# Substitutions in an antibody Fv against a GntR-type domain

The target was an HTH gntR-type domain-containing protein from Streptomycetaceae.

Target sequence: MAEYEWQRIARTIEEEIRSGRIPPGGALPGIVRLAEARGVADRTVRRALRDLRERGLIETLPHKGSFVVDPLPSTTAPEADQPSG

Starting Fv, numbered sequentially along each chain: VH: EVQLQESGPSLVKPSQTLSLTCSVTGDSVTRGSRSWIRKFPGNKLEYMGYITRSGNTDYHPSLKSRISITRDTSKNQHYLQLSSVTTEDTATYYCANEGGSYWGEGTLVTVSA VL: DIVLTQSPATLSVTPGDSVSLSCRASQSVLEYLHWYQQKSHESPRLLIKYADELASGIPSRFSGSGSGTDFTLSINSVETEDFGMYFCQQTELGPWTFGGGTKLEIK

Predicted structure:
């Protein structure tokens, strides 16, 4: 089954988070920088970050950016069925 | 089933601190951001602020000097404190989850001498 | 602050009519525009998230469109339970803001 581009971007960022390359409390690069680095449109990155936020891996503060949640949620239970905005 | 319920006084005197509790059932208060919204007479809605999963807060700039949003994970509750209230703070207060999929029933707070 | 201007302020219709409600932002909010319904004595109910995604449990007669500054909520064949207030909300830039609302009332 082919995966949408935003799903691939979300998965690769999640791998960076879980490996500690982006540590808990660490800042993600901005949307434009991520889109350029990954060769995708800004909207694709926004959709990927939305997925990560809904799954509790990142949080966004207006005017400050997106950050890895501290402490990271457990990896033993998926949060896919959680209500989200 | 996720439910949110506001509780606290319905009448507060000017200059006092308004304190409200949101009790969460069927979900953890730390699952995502938790927010407070109020609706003034005349149907104007104002997003007051929220507390994130990591415990960081973000407040409406006009309220920043008077507002505090906190939580207690052991009680599964989050709280609003709004100091130095005036009659202009009379509103129905709601708690909600970040995405707005779940709202409390709302509680009318009247600020009156 | 980003101002959301909703029009019309009041919309009077007969059940079965199809209607469109407008929300215009003072600057781009990208796709971060959401729609709520609020009936008398009830809490707001999320209808549409991210401009065009139907929220869970919302009837398919509701739909949203738009991006940037101009957004539309459409109700195909209004039902009697649809009368009430409708608000748009943006979550692109802090502080997050709501529109002033459109009242949908029976003609």
């Amino acid at each position: 089954m082919a995966e949408y581009e935003w799903q691939r971007i979300a998965r690769t960022i999640e791998e960076e988070i879980r490996s500690g390359r982006i540590p808990p409390g660490g800042a993600l690069p901005g949307i434009v920088r991520l889109a350029e680095a990954r060769g995708v449109a800004d909207r694709t990155v926004r959709r990927a970050l939305r997925d990560l936020r809904e799954r509790g891996l990142i949080e966004t503060l207006p005017h400050k950016g997106s950050f890895v949640v501290d402490p990271l949620p457990s990896t033993t239970a998926p949060e896919a069925d959680q209500p989200s905005g | 089933e996720v439910q949110l319920q506001e509780s606290g006084p319905s009448l507060v005197k000017p200059s006092q601190t308004l304190s409200l509790t949101c009790s969460v059932t069927g979900d953890s208060v730390t699952r995502g951001s938790r927010s407070w919204i109020r609706k003034f007479p005349g149907n104007k809605l104002e997003y007051m602020g929220y507390i994130t999963r990591s415990g960081n807060t973000d407040y409406h700039p006009s309220l920043k000097s008077r507002i505090s949003i906190t939580r207690d994970t052991s009680k599964n509750q989050h709280y609003l404190q709004l100091s130095s209230v005036t009659t202009e703070d009379t509103a129905t207060y709601y708690c909600a989850n970040e995405g707005g999929s779940y709202w409390g029933e709302g509680t009318l707070v009247t600020v009156s001498a | 602050d980003i101002v959301l201007t909703q029009s019309p302020a009041t919309l009077s219709v007969t059940p079965g009519d199809s209607v469109s409600l407008s929300c215009r932002a003072s600057q781009s909010v990208l796709e971060y525009l959401h729609w709520y319904q609020q009936k008398s004595h009830e809490s707001p109910r999320l209808l549409i998230k991210y401009a065009d995604e139907l929220a869970s449990g919302i009837p398919s007669r509701f739909s949203g469109s738009g991006s940037g500054t101009d957004f539309t909520l459409s109700i195909n064949s209004v039902e009697t339970e649809d009368f009430g207030m409708y608000f748009c909300q943006q979550t692109e830039l802090g502080p997050w803001t709501f529109g002033g609302g459109t009242k949908l009332e029976i003609k």

All structures and outcomes here came from computational prediction, and none was measured in an experiment.

## Step 1: heavy R53K

Heavy Arg53, in CDR-H2, lay against target Gly56 and Val69, and its backbone hydrogen-bonded to target Glu59. Lysine was predicted to be severely damaging. No reliable binding pose emerged, suggesting that positive charge alone could not replace arginine.

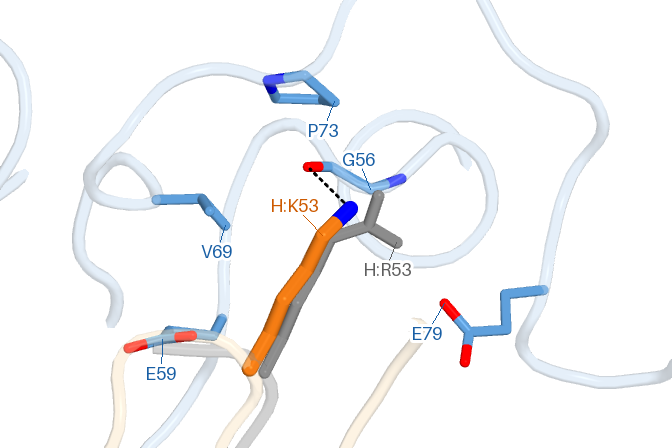
Heavy R53K with target Gly56, Glu59, Val69, Pro73 and Glu79, showing the old side chain in gray, the new in orange and the target residues in blue. Here and below, any dashes link polar atoms that lie close in one sampled model; some don't hold up in repeat predictions, and the text doesn't count them.

## Step 2: heavy S101W

Heavy Ser101, in CDR-H3, had no consistent contact with the target. Tryptophan was expected to hurt. It found no stable partner either, so the contacts did not explain the loss.

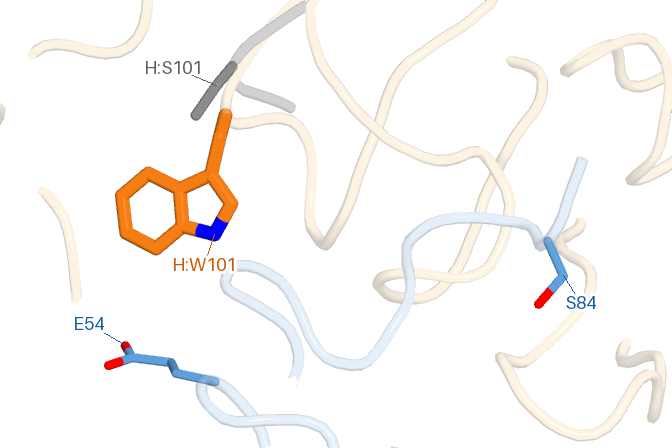
Heavy S101W with target Glu54 and Ser84.

## Step 3: heavy Y102I

Neighboring heavy Tyr102 also lacked a lasting contact. Isoleucine was predicted to be tolerated, though it was not kept. The pose moved, but the position remained unengaged, probably explaining the indifference.

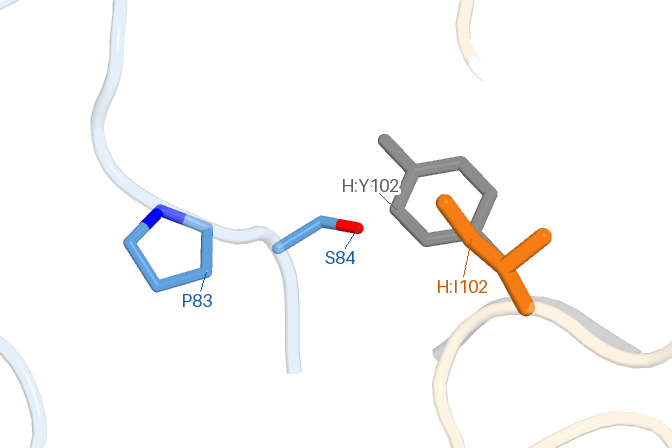
Heavy Y102I with target Pro83 and Ser84.

## Step 4: heavy R53N

Asparagine replaced heavy Arg53, which touched target Gly56, Glu59 and Val69. The modelled interaction got weaker. The backbone bond to Glu59 survived, but the packing disappeared. In the shifted pose, heavy Tyr50 and Ser54 lost their bonds to the target backbone at Thr60 and Asp70, and heavy Thr52 stopped packing against Glu59. Packing here may help seat the whole loop.

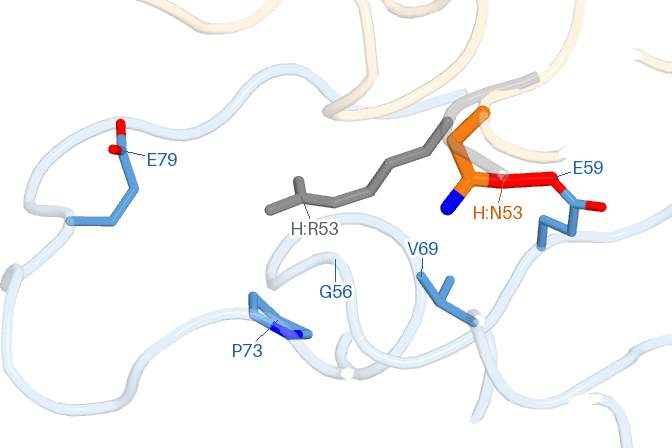
Heavy R53N with target Gly56, Glu59, Val69, Pro73 and Glu79.

## Step 5: heavy D27R/light Y32R

Heavy Asp27, in CDR-H1, had no regular partner, while light Tyr32, in CDR-L1, rested against target Arg46. The pair was predicted to be damaging. Heavy Arg27 reached target Glu79, and light Arg32 sat near target Arg53. Heavy Asn56 lost target Leu61, and light Glu31 lost target Arg43. Repulsion between arginines was plausible, but neither substitution was tested alone.

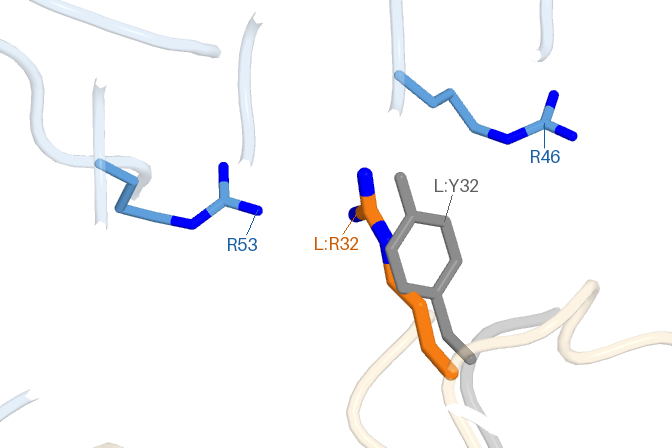
Light Y32R with target Arg46 and Arg53.

## Step 6: heavy N56D/light L30F

Heavy Asn56, in CDR-H2, hydrogen-bonded to target Glu59 and touched Leu61; light Leu30, in CDR-L1, leaned on target Arg46. Together the substitutions were expected to hurt badly. The Fv could not be placed confidently. Aspartate may have repelled Glu59, or phenylalanine may have crowded Arg46.

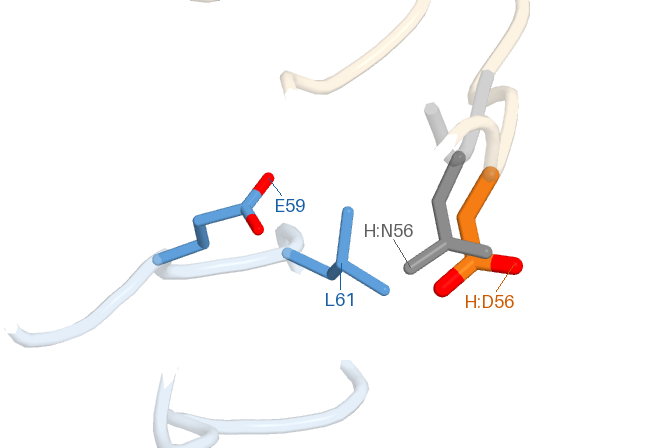
Heavy N56D with target Glu59 and Leu61.

## Step 7: heavy R53P

Heavy Arg53, still contacting target Gly56, Glu59 and Val69, became proline. The modelled interaction got stronger, and this design became the parent. Pro53 packed against Glu59 and Val69 in a shifted pose, although the backbone hydrogen bond was lost, as was the salt bridge from light Glu31 to target Arg43. The ring probably stiffened the loop while preserving the Val69 contact that asparagine had lacked.

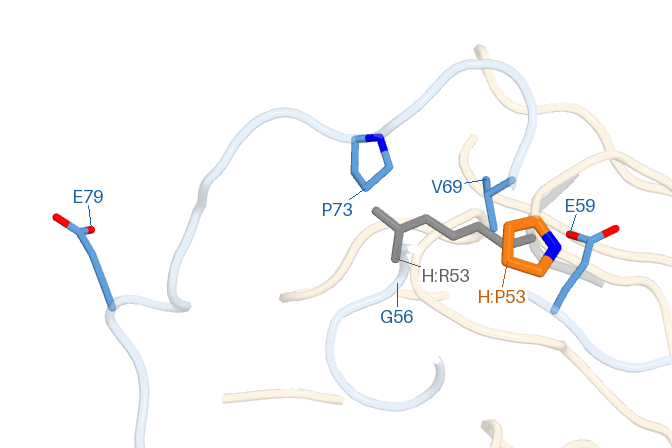
Heavy R53P with target Gly56, Glu59, Val69, Pro73 and Glu79.

## Step 8: light L30V/Y32E

Light Leu30 and Tyr32 both lay against target Arg46. The pair was predicted to be tolerated, and the parent stayed. Light Val30 kept its packing, and light Glu32 and Glu92 formed salt bridges to Arg46 in place of light Glu31. Heavy Thr52 gained target Leu61, light Trp96 gained target Pro62, and light Lys49 no longer sat near target Arg50. Gains and losses apparently balanced.

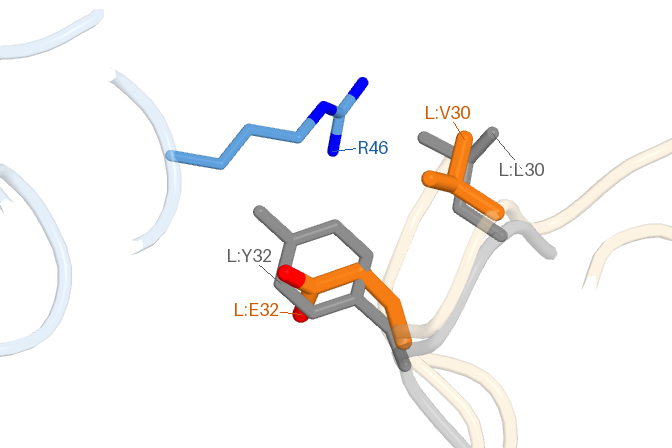
Light L30V/Y32E with target Arg46.

## Step 9: light Y32D

Aspartate replaced the light Tyr32 ring beside target Arg46. The modelled interaction became much weaker. Asp32 formed a salt bridge with Arg46, but the pose moved and light Leu30 lost its hold on that arginine. Charge pairing seemingly could not repay the lost packing.

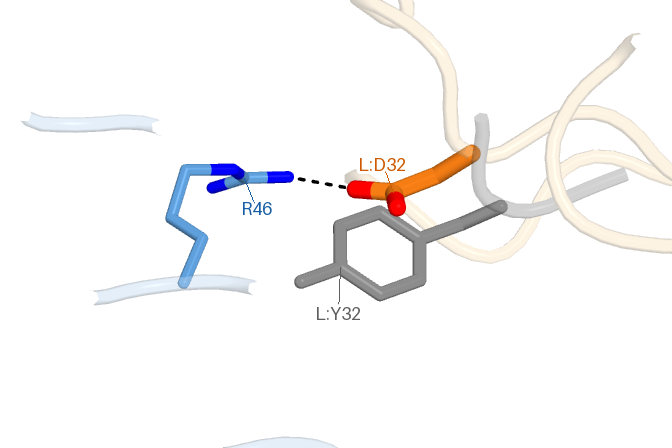
Light Y32D with target Arg46.

## Step 10: light E31D

Light Glu31, in CDR-L1, touched target Arg43 and formed a salt bridge with Arg46. Shortening it was predicted to be highly damaging. The pose changed and Asp31 held no persistent contact, suggesting that the charge needed glutamate's reach.

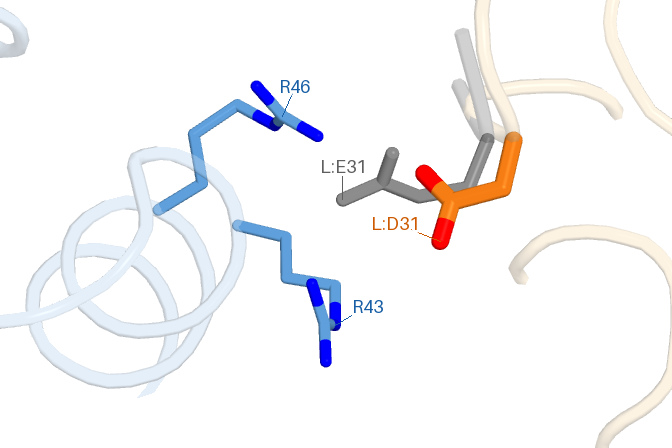
Light E31D with target Arg43 and Arg46.

## Step 11: heavy G55A

Heavy Gly55 sat in CDR-H2 without a stable target contact. Alanine was expected to make little difference and was not carried forward. It also stayed unengaged, so the loop apparently had room for a methyl group.

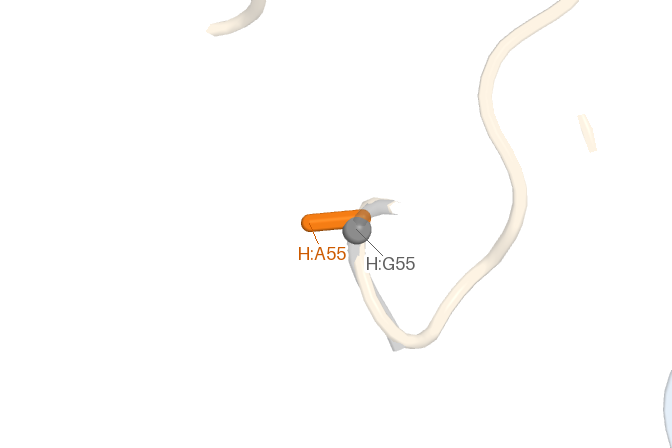
Heavy G55A, with no target residue near enough to draw.

## Step 12: heavy T52S/light Y32H

Heavy Thr52, in CDR-H2, hydrogen-bonded to and packed against target Glu59, while light Tyr32 rested on target Arg46. The combination was expected to hurt. In an altered pose, heavy Ser52 kept threonine's contacts, but light His32 only grazed target Arg46 and Gly85. That hinted at lost tyrosine packing, though the substitutions were not separated.

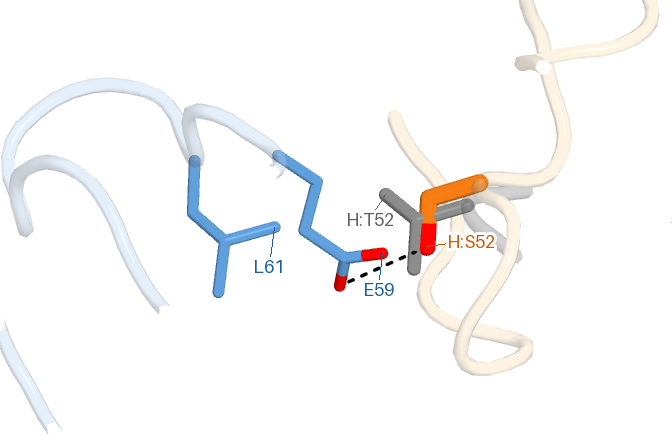
Heavy T52S with target Glu59 and Leu61.

## Step 13: light Y32E

Light Tyr32, against target Arg46, became glutamate, this time with light Leu30 unchanged. The substitution was predicted to be severely damaging. The pose shifted, Glu32 merely brushed Arg46, and light Glu92 took over the salt bridge from light Glu31. Comparison with step 8 suggested that light Val30 had compensated there, perhaps by letting Glu32 approach the arginine.

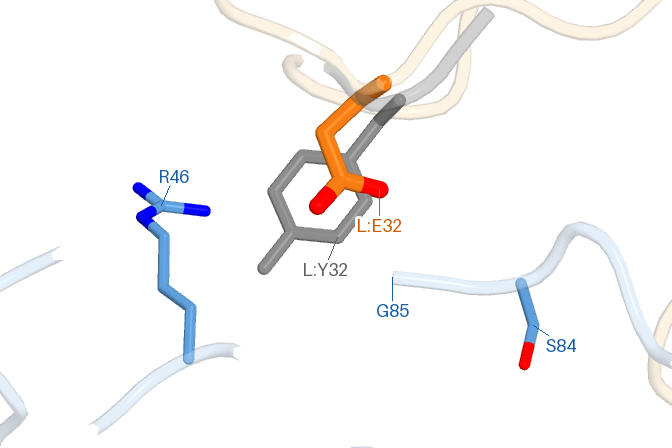
Light Y32E with target Arg46, Ser84 and Gly85.

## Step 14: heavy S101E/light L93D

Heavy Ser101 had no lasting partner, and light Leu93, in CDR-L3, only skimmed target His63. The pair was predicted to be advantageous and joined the parent. Light Asp93 hydrogen-bonded to His63, whereas heavy Glu101 remained unengaged. The new bond was a plausible cause, as was added negative charge toward an arginine-rich site, but neither substitution could be credited alone.

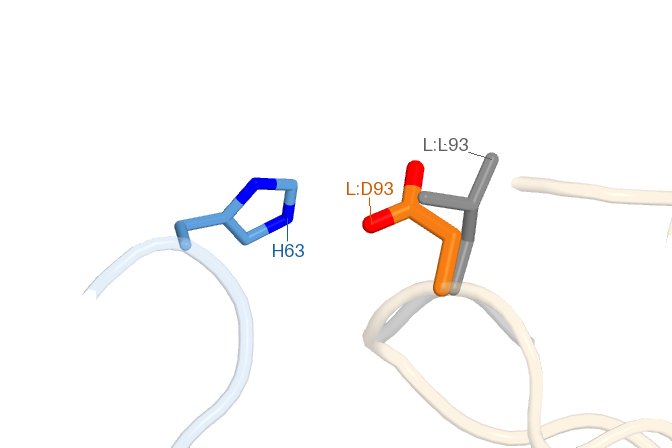
Light L93D with target His63.

## Step 15: heavy D58Y

Heavy Asp58, in CDR-H2, lay against target Pro62. Tyrosine was expected to help and was carried forward. It kept that contact, and heavy Tyr50 now packed against Pro62 too. An aromatic face probably suited the nonpolar proline ring better than a carboxylate had.

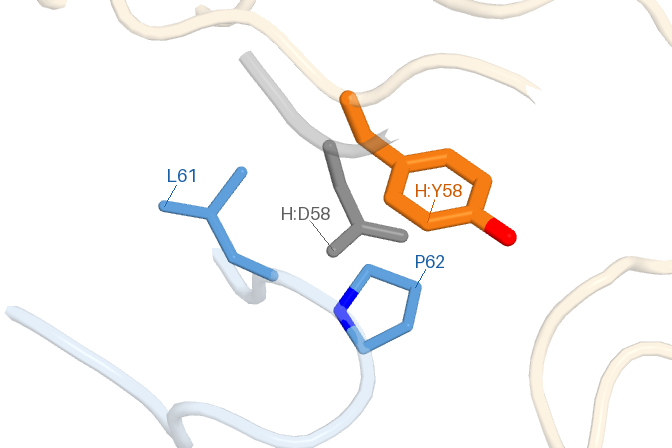
Heavy D58Y with target Leu61 and Pro62.

## Step 16: heavy T52N

In this parent, heavy Thr52 hydrogen-bonded to target Glu59 and nestled against Glu59 and Leu61. With asparagine, the modelled interaction got far weaker. No dependable pose remained to inspect, but the longer amide may not have fitted so close to the target strand.

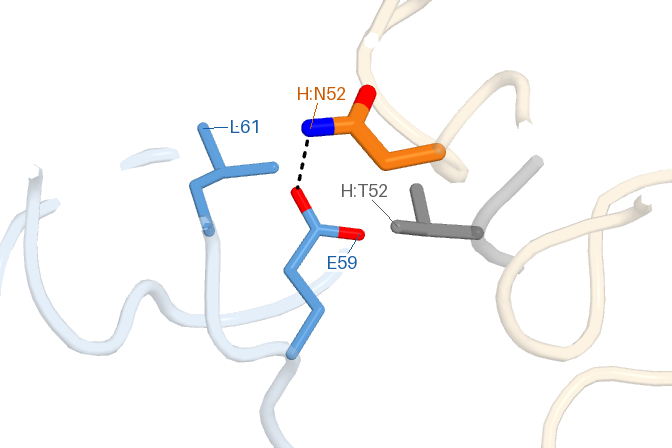
Heavy T52N with target Glu59 and Leu61.

## Final design

The best design carried heavy R53P/D58Y/S101E and light L93D. Its interface was modelled with confidence, and its predicted interaction was far stronger than that of the starting Fv.

Final Fv: VH: EVQLQESGPSLVKPSQTLSLTCSVTGDSVTRGSRSWIRKFPGNKLEYMGYITPSGNTYYHPSLKSRISITRDTSKNQHYLQLSSVTTEDTATYYCANEGGEYWGEGTLVTVSA VL: DIVLTQSPATLSVTPGDSVSLSCRASQSVLEYLHWYQQKSHESPRLLIKYADELASGIPSRFSGSGSGTDFTLSINSVETEDFGMYFCQQTEDGPWTFGGGTKLEIK

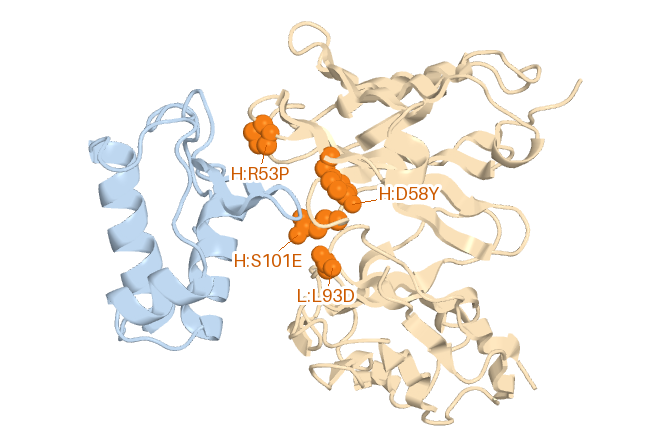
The final complex, with the target in pale blue, the binder in pale orange and the side chains changed from the start as orange spheres.

## What the target wants from a binder

The predictions favored CDR-H2 fitted closely along target Glu59 to Pro62. Heavy Thr52, Ser54 and Asn56 supplied small, neutral hydrogen-bond donors around Glu59. Proline did best among the residues tried at heavy 53, against target Val69, and heavy Tyr50 and Tyr58 offered aromatic faces to target Pro62.

On the light chain, they favored Leu30 and Tyr32 packing against target Arg46, with Glu31 long enough to pair with its charge. Light Tyr50 and Glu53 engaged target Arg50 but were never varied. A hydrogen-bonding aspartate at light 93, facing target His63, was favored together with heavy Glu101.

The predictions argued against lysine or asparagine at heavy 53, asparagine at heavy 52, tryptophan at heavy 101 and a shorter acid at light 31. Despite the target's arginines, they also disfavored trading light Tyr32 for an acid, which broke even only as glutamate alongside light Val30.